Residue replacements in an antibody Fv designed against a Desulfovibrionaceae protein

The target was a polymerase nucleotidyl transferase domain-containing protein from Desulfovibrionaceae.

Target sequence (residues cited without a prefix): MTATTQTKHPPAGLEALATQIRPVLERYGVVSASVFGSLARGEERPESDVDLLVEFDANATLLTLAGLEAELCRELGREVDVVTPRGLKKMIRPQVMAEQVRIYG

Starting Fv (heavy chain H: and light chain L:, each numbered sequentially): VH: QVQLVQSGAEVKKPGSSVKVSCKASGDSINNYVISWVRQAPGQGLEWMGGILPFKDVTNYAPKFQDTVTITADKSTNTVYMEMRSLRSEDTAVYYCASENMDNDFKGSFDPWGQGTLVTVSS VL: QSALTQPASVSGSPGQSITISCTGTSSDFGDLSGVSWYQQHPGKAPKLMIFDVSKRPSGVSNRFSGSKSGNTASLTISGLQVEDEADYYCSSIDFKRKRYVFGGGTKLTVL

Every structure and binding outcome came from computation, and none was measured.

The first variant changed H:aspartate 102 to arginine, H:aspartate 104 to lysine and L:serine 33 to aspartate. H:Asp102 had shared a backbone hydrogen bond with target Ala60, H:Asp104 had formed a salt bridge with Arg86, and L:Ser33 had grazed Arg86. The replacements were predicted to make the Fv a more potent binder, and this variant became the parent sequence. L:Asp33 took over the salt bridge and H:Lys104 the Ala60 bond, while H:Arg102 made little contact. The light chain may have offered Arg86 a better-placed carboxylate, although no replacement was tested alone.

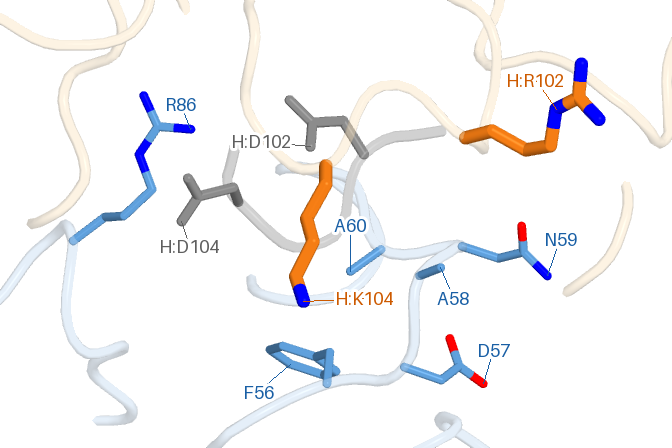
H:aspartate 104 to lysine and H:aspartate 102 to arginine near Ala58, Ala60 and Arg86, with old side chains gray, new ones orange and target residues blue. In every panel, a dashed line is a polar contact in that particular model; the discussion ignores those that don't recur across predictions.

The second variant changed H:leucine 52 to isoleucine, H:asparagine 100 to aspartate and L:aspartate 33 to lysine. The original residues had, respectively, rested against Leu63, brushed Thr61 and paired with Arg86. The prediction was reduced binding, so the parent sequence was kept. H:Ile52 touched Leu63 and Thr64, H:Asp100 made no stable contact, and L:Lys33 bonded to the Arg86 backbone. Reversing the charge beside that arginine probably contributed.

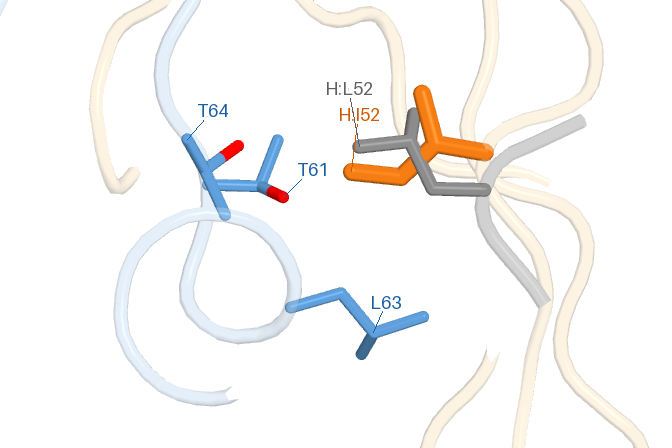
H:leucine 52 to isoleucine, with Thr61, Leu63 and Thr64.

Variant 3 changed H:phenylalanine 105 to aspartate and H:lysine 106 to proline. The phenyl ring had nestled among Phe56, Ala60, Thr61, Leu62, Leu65 and Thr84, whereas the lysine had only skirted Arg86. The computed effect on binding was negative. H:Pro106 lay against Arg86, but H:Asp105 found no lasting partner, probably because a short, charged side chain was ill suited to this largely hydrophobic patch.

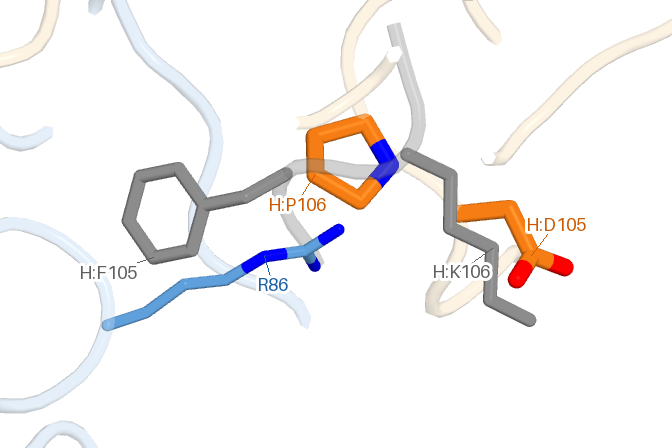
H:phenylalanine 105 to aspartate and H:lysine 106 to proline near Arg86, with the parent superposed on the new pose.

Variant 4 changed L:serine 27 to threonine, at the fringe of Lys89, and L:aspartate 33 to asparagine, at the Arg86 salt bridge. With both in place, predicted binding fell. L:Thr27 bonded to Lys89 through its backbone, but L:Asn33 scarcely reached Arg86. Because asparagine resembles aspartate in shape, the missing charge was a likely cause.

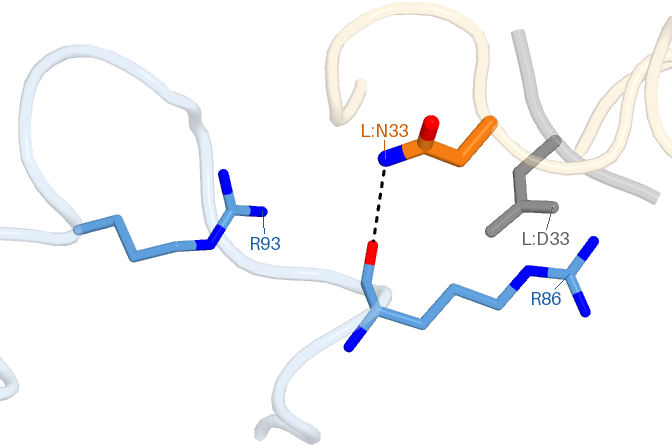
L:aspartate 33 to asparagine, with Arg86 and Arg93.

Variant 5 changed H:asparagine 103 to threonine and L:tyrosine 100 to glutamine. The asparagine had grazed Ala60, and the tyrosine had covered Leu62. The modelled hold on the target loosened greatly. H:Thr103 made no stable contact, L:Gln100 hardly met Leu62, and the L:Asp33 salt bridge disappeared. Removing an aromatic ring from the leucine may have been part of the cost.

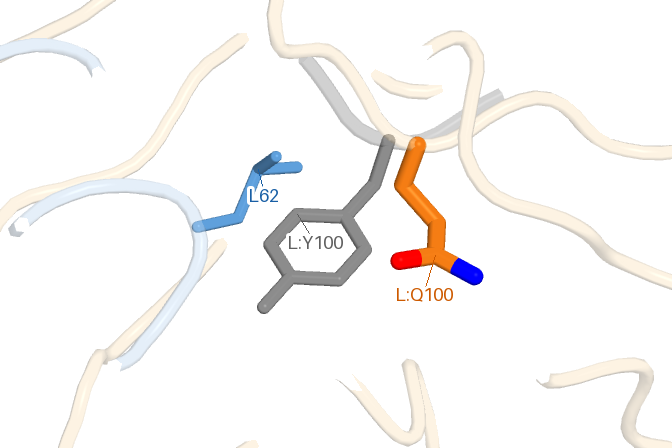
L:tyrosine 100 to glutamine, with Leu62.

Variant 6 changed H:asparagine 103 to glycine, at the same light contact with Ala60, and L:phenylalanine 29 to methionine, at a position without stable contact. The pair was predicted to increase binding potency and entered the parent sequence. H:Gly103 and H:Lys104 both formed backbone hydrogen bonds with Ala58. The lysine gave up its Ala60 bond but gained a salt bridge to Glu55 and a bond to the Phe56 backbone. Since L:Met29 remained unengaged, the likelier explanation was that glycine's flexibility let CDR-H3 settle differently.

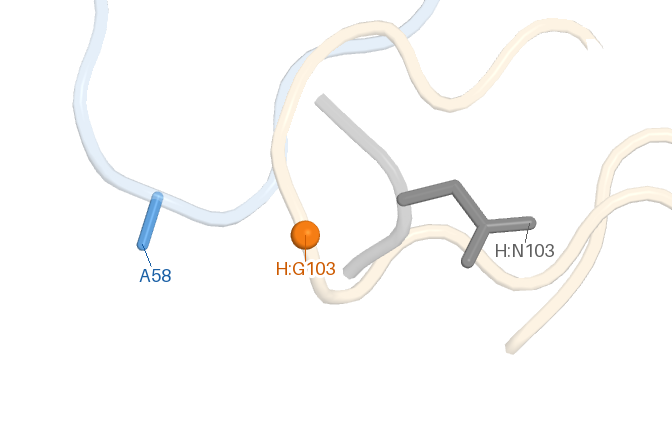
H:asparagine 103 to glycine, with Ala58.

Variant 7 changed H:glutamate 99 to threonine, H:lysine 104 to leucine and L:aspartate 33 to glutamine. Their partners had included Thr61, Glu55 and Arg86, respectively. The calculation indicated much weaker binding. Neither new heavy-chain residue held a contact, and L:Gln33 offered Arg86 only a hydrogen bond. Loss of the charge pairs plausibly contributed.

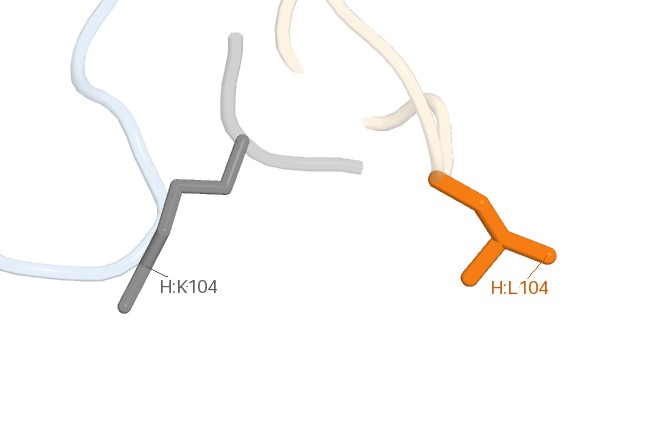
H:lysine 104 to leucine, with the parent superposed on the new pose and no target residue near enough to draw.

Variant 8 changed only H:lysine 55 to leucine, where the lysine had hydrogen-bonded to the Arg27 backbone. The predicted effect on binding was positive, and the replacement joined the parent sequence. H:Leu55 lay against Arg27 and Tyr28, suggesting that nonpolar packing served this part of CDR-H2 better than a hydrogen bond for which water could compete.

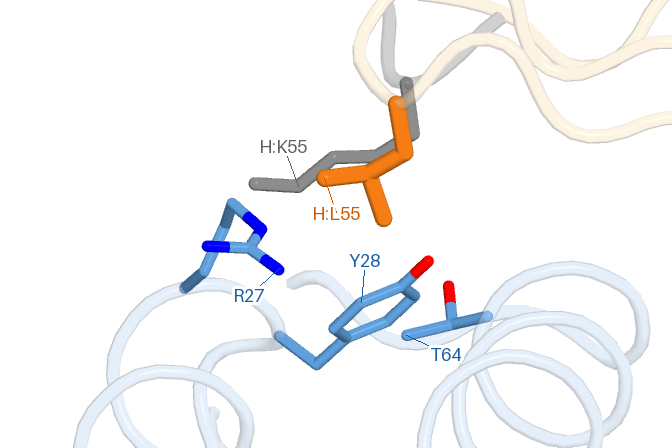
H:lysine 55 to leucine, with Arg27, Tyr28 and Thr64.

Variant 9 changed H:glycine 50 to arginine, H:glycine 103 to proline and L:lysine 98 to threonine. H:Gly50 had brushed Leu63, H:Gly103 had bonded to Ala58, and L:Lys98 had lain along Leu62, Leu65 and Ala66 while pairing with Glu69. With these in place, predicted binding fell sharply. The Fv could not be placed reliably on the target, so crowding, loop stiffening and a lost salt bridge remained conjectures.

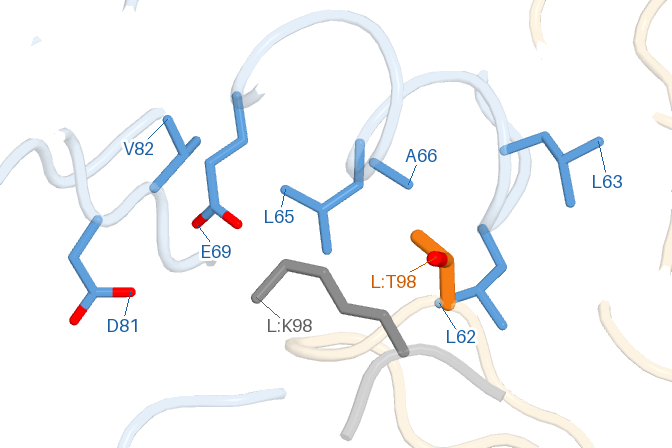
L:lysine 98 to threonine, superposed on the parent pose near Leu62, Leu65, Ala66 and Glu69.

Variant 10 changed L:phenylalanine 95 to threonine and L:lysine 98 to aspartate. The ring had rested on Arg86 and Gly87, and the lysine had paired with Glu69. The computed hold loosened markedly. No dependable binding geometry emerged, although lost ring packing and repulsion from Glu69 were both chemically plausible.

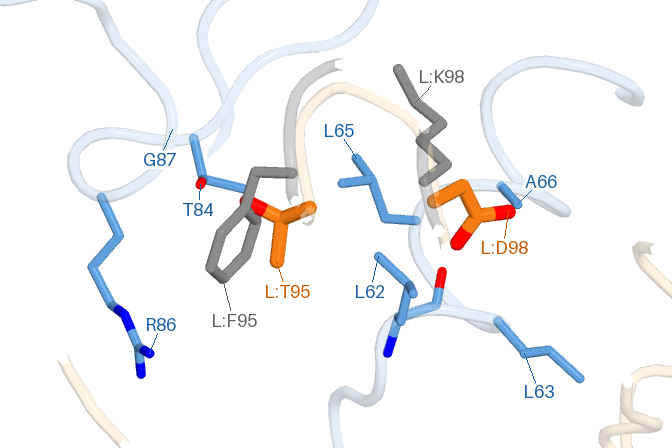
L:lysine 98 to aspartate and L:phenylalanine 95 to threonine, superposed on the parent pose near Leu62, Leu65, Arg86 and Gly87.

Variant 11 changed H:phenylalanine 105 to leucine, L:lysine 98 to leucine and L:tyrosine 100 to glutamate, all at positions that had touched Leu62. The Fv was predicted to become a far less potent binder. L:Leu98 kept the nonpolar contacts without the Glu69 salt bridge, and L:Glu100 still met Leu62, but H:Leu105 disengaged. Hydrophobicity alone may therefore have been insufficient at H:105.

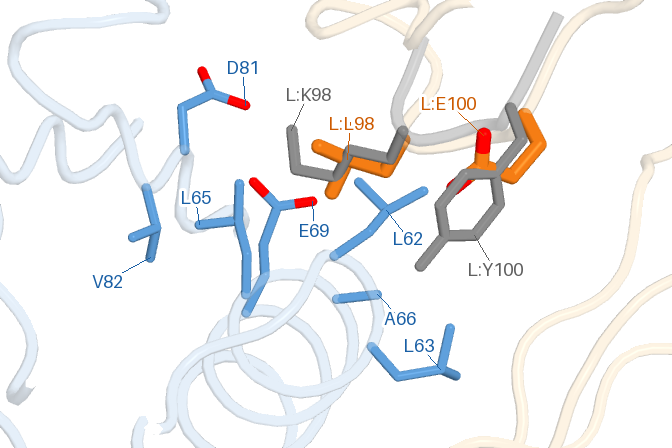
L:lysine 98 to leucine and L:tyrosine 100 to glutamate, with Leu62, Leu65, Ala66 and Glu69.

Variant 12 changed H:valine 33 to tyrosine and H:lysine 104 to phenylalanine. The valine had contacted Thr61 and Leu63, and the lysine Glu55, Phe56 and Ala58. The prediction was greatly reduced binding. The model was too uncertain to assign contacts, but the bulky rings may have fitted poorly, and phenylalanine could not form a salt bridge.

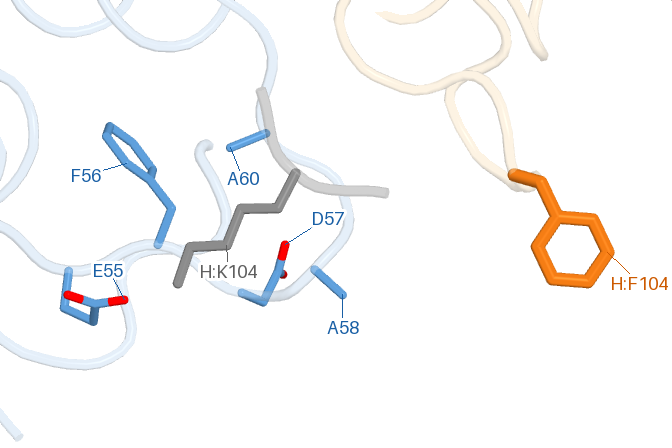
H:lysine 104 to phenylalanine, superposed on the parent pose near Glu55, Phe56 and Ala58.

Variant 13 changed H:valine 57 to isoleucine and H:arginine 102 to aspartate. The valine had sat against Tyr28, Leu63 and Gly67, and the arginine had grazed Ala58 and Asn59. The computed effect on binding was strongly negative. H:Ile57 retained only Tyr28, which H:Leu55 lost, while H:Asp102 stayed peripheral. The extra methyl group may have disturbed CDR-H2 packing, though the charge reversal could also have mattered.

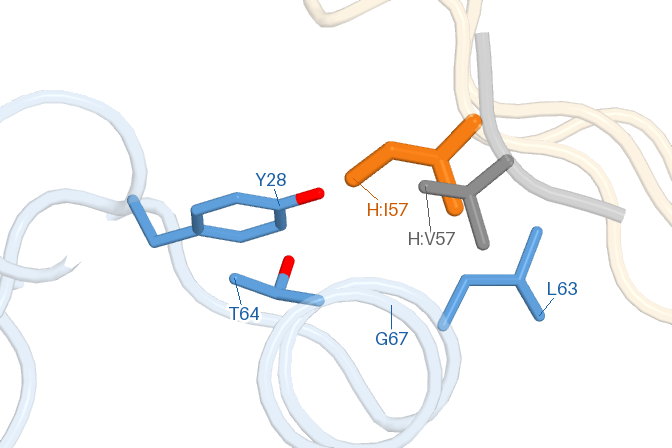
H:valine 57 to isoleucine, with Tyr28, Leu63, Thr64 and Gly67.

Variant 14 changed H:methionine 101 to alanine and L:glycine 30 to glutamate. The methionine had leaned on Asn59 and Thr61, and the glycine had lacked a stable partner. With both in place, predicted binding stayed about level, and neither was adopted. H:Ala101 made only faint contact and L:Glu30 none that persisted, but new backbone bonds from H:Gly103 to Asn59 and Ala60 may have compensated.

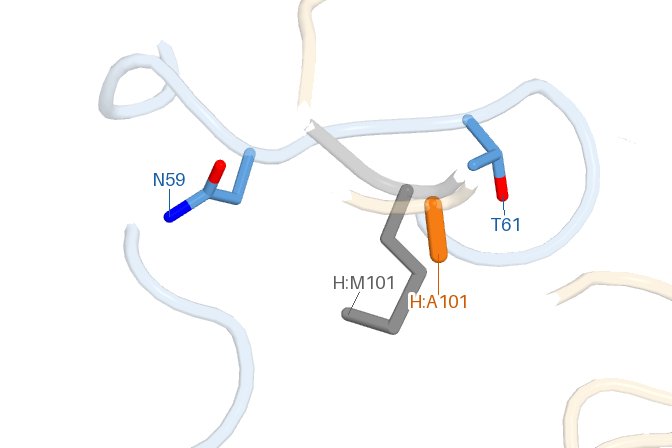
H:methionine 101 to alanine, with Asn59 and Thr61.

Variant 15 changed only H:arginine 102 to serine, where the arginine had lightly touched Ala58 and Asn59. The modelled hold was essentially unchanged, and the parent sequence was kept. H:Ser102 made the same marginal contacts, suggesting that neither length nor positive charge was needed there.

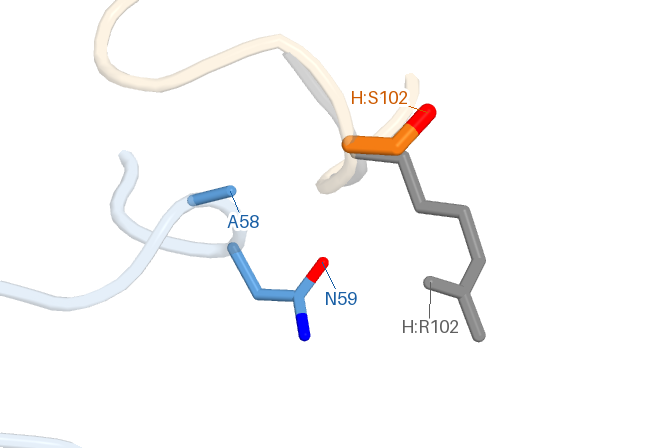
H:arginine 102 to serine, with Ala58 and Asn59.

Variant 16 changed H:arginine 102 to leucine, H:lysine 104 to valine and L:tyrosine 100 to serine. The arginine had skirted Ala58 and Asn59, the lysine had engaged Glu55, Phe56 and Ala58, and the tyrosine had covered Leu62. Together the replacements were predicted to lower binding potency substantially. H:Leu102 remained marginal, H:Val104 contacted Ala58 and Arg86, and L:Ser100 scarcely reached Leu62. The lost Glu55 pairing and aromatic packing were the likeliest causes.

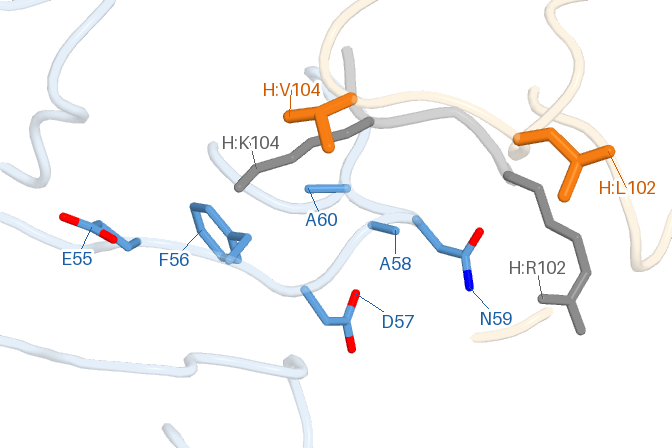
H:lysine 104 to valine and H:arginine 102 to leucine, with Glu55 through Ala60.

Variant 17 changed H:glutamate 99 to lysine, at the Thr61 contact, and H:lysine 104 to arginine, at the Glu55 salt bridge. The calculation pointed to much weaker binding. Without a trustworthy model of the complex, contacts could not show whether the charge reversal, the bulkier arginine or both were responsible.

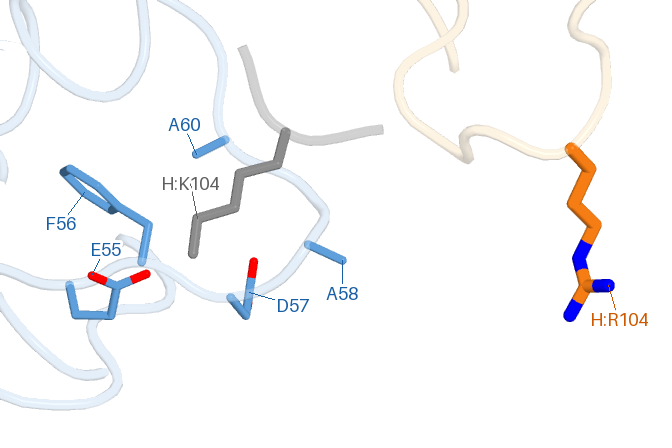
H:lysine 104 to arginine, superposed on the parent pose near Glu55, Phe56 and Ala58.

The best design was variant 8, which was predicted to bind far better than the starting Fv and had a confidently modelled interface. It carried H:Leu55, H:Arg102, H:Gly103, H:Lys104, L:Met29 and L:Asp33.

Final sequence: VH: QVQLVQSGAEVKKPGSSVKVSCKASGDSINNYVISWVRQAPGQGLEWMGGILPFLDVTNYAPKFQDTVTITADKSTNTVYMEMRSLRSEDTAVYYCASENMRGKFKGSFDPWGQGTLVTVSS VL: QSALTQPASVSGSPGQSITISCTGTSSDMGDLDGVSWYQQHPGKAPKLMIFDVSKRPSGVSNRFSGSKSGNTASLTISGLQVEDEADYYCSSIDFKRKRYVFGGGTKLTVL

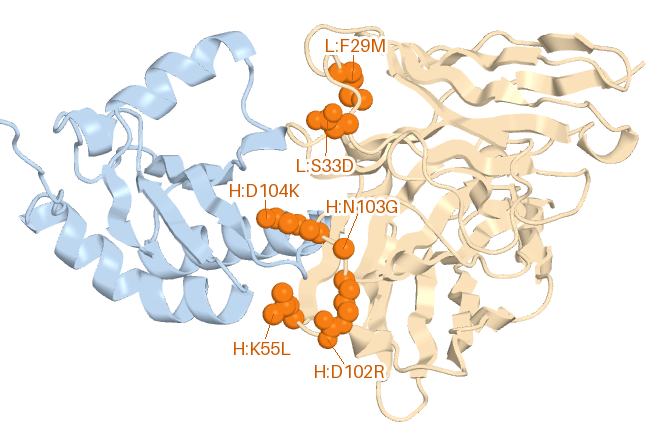
The whole final complex, with the target pale blue, the Fv pale orange and side chains that differ from the start as orange spheres.

Overall, the predictions favored an aromatic center, with H:Phe105 among Phe56, Leu62 and Leu65, L:Tyr100 on Leu62, and L:Phe95 on Arg86 and Gly87. Beside it they favored aliphatic residues at H:33, H:52, H:55 and H:57, covering the surface around Tyr28 and Leu63. They also favored complementary charges, pairing H:Lys104 with Glu55, L:Lys98 with Glu69 and L:Asp33 with Arg86, and a flexible glycine at H:103 beside Ala58. Alanine at H:101 and serine at H:102 were tolerated. The predictions argued against removing the aromatic rings, neutralizing or reversing the paired charges, and adding bulk at H:33, H:50 or H:57. Only H:55 and H:102 were varied alone, so the other preferences were inferred from combined replacements.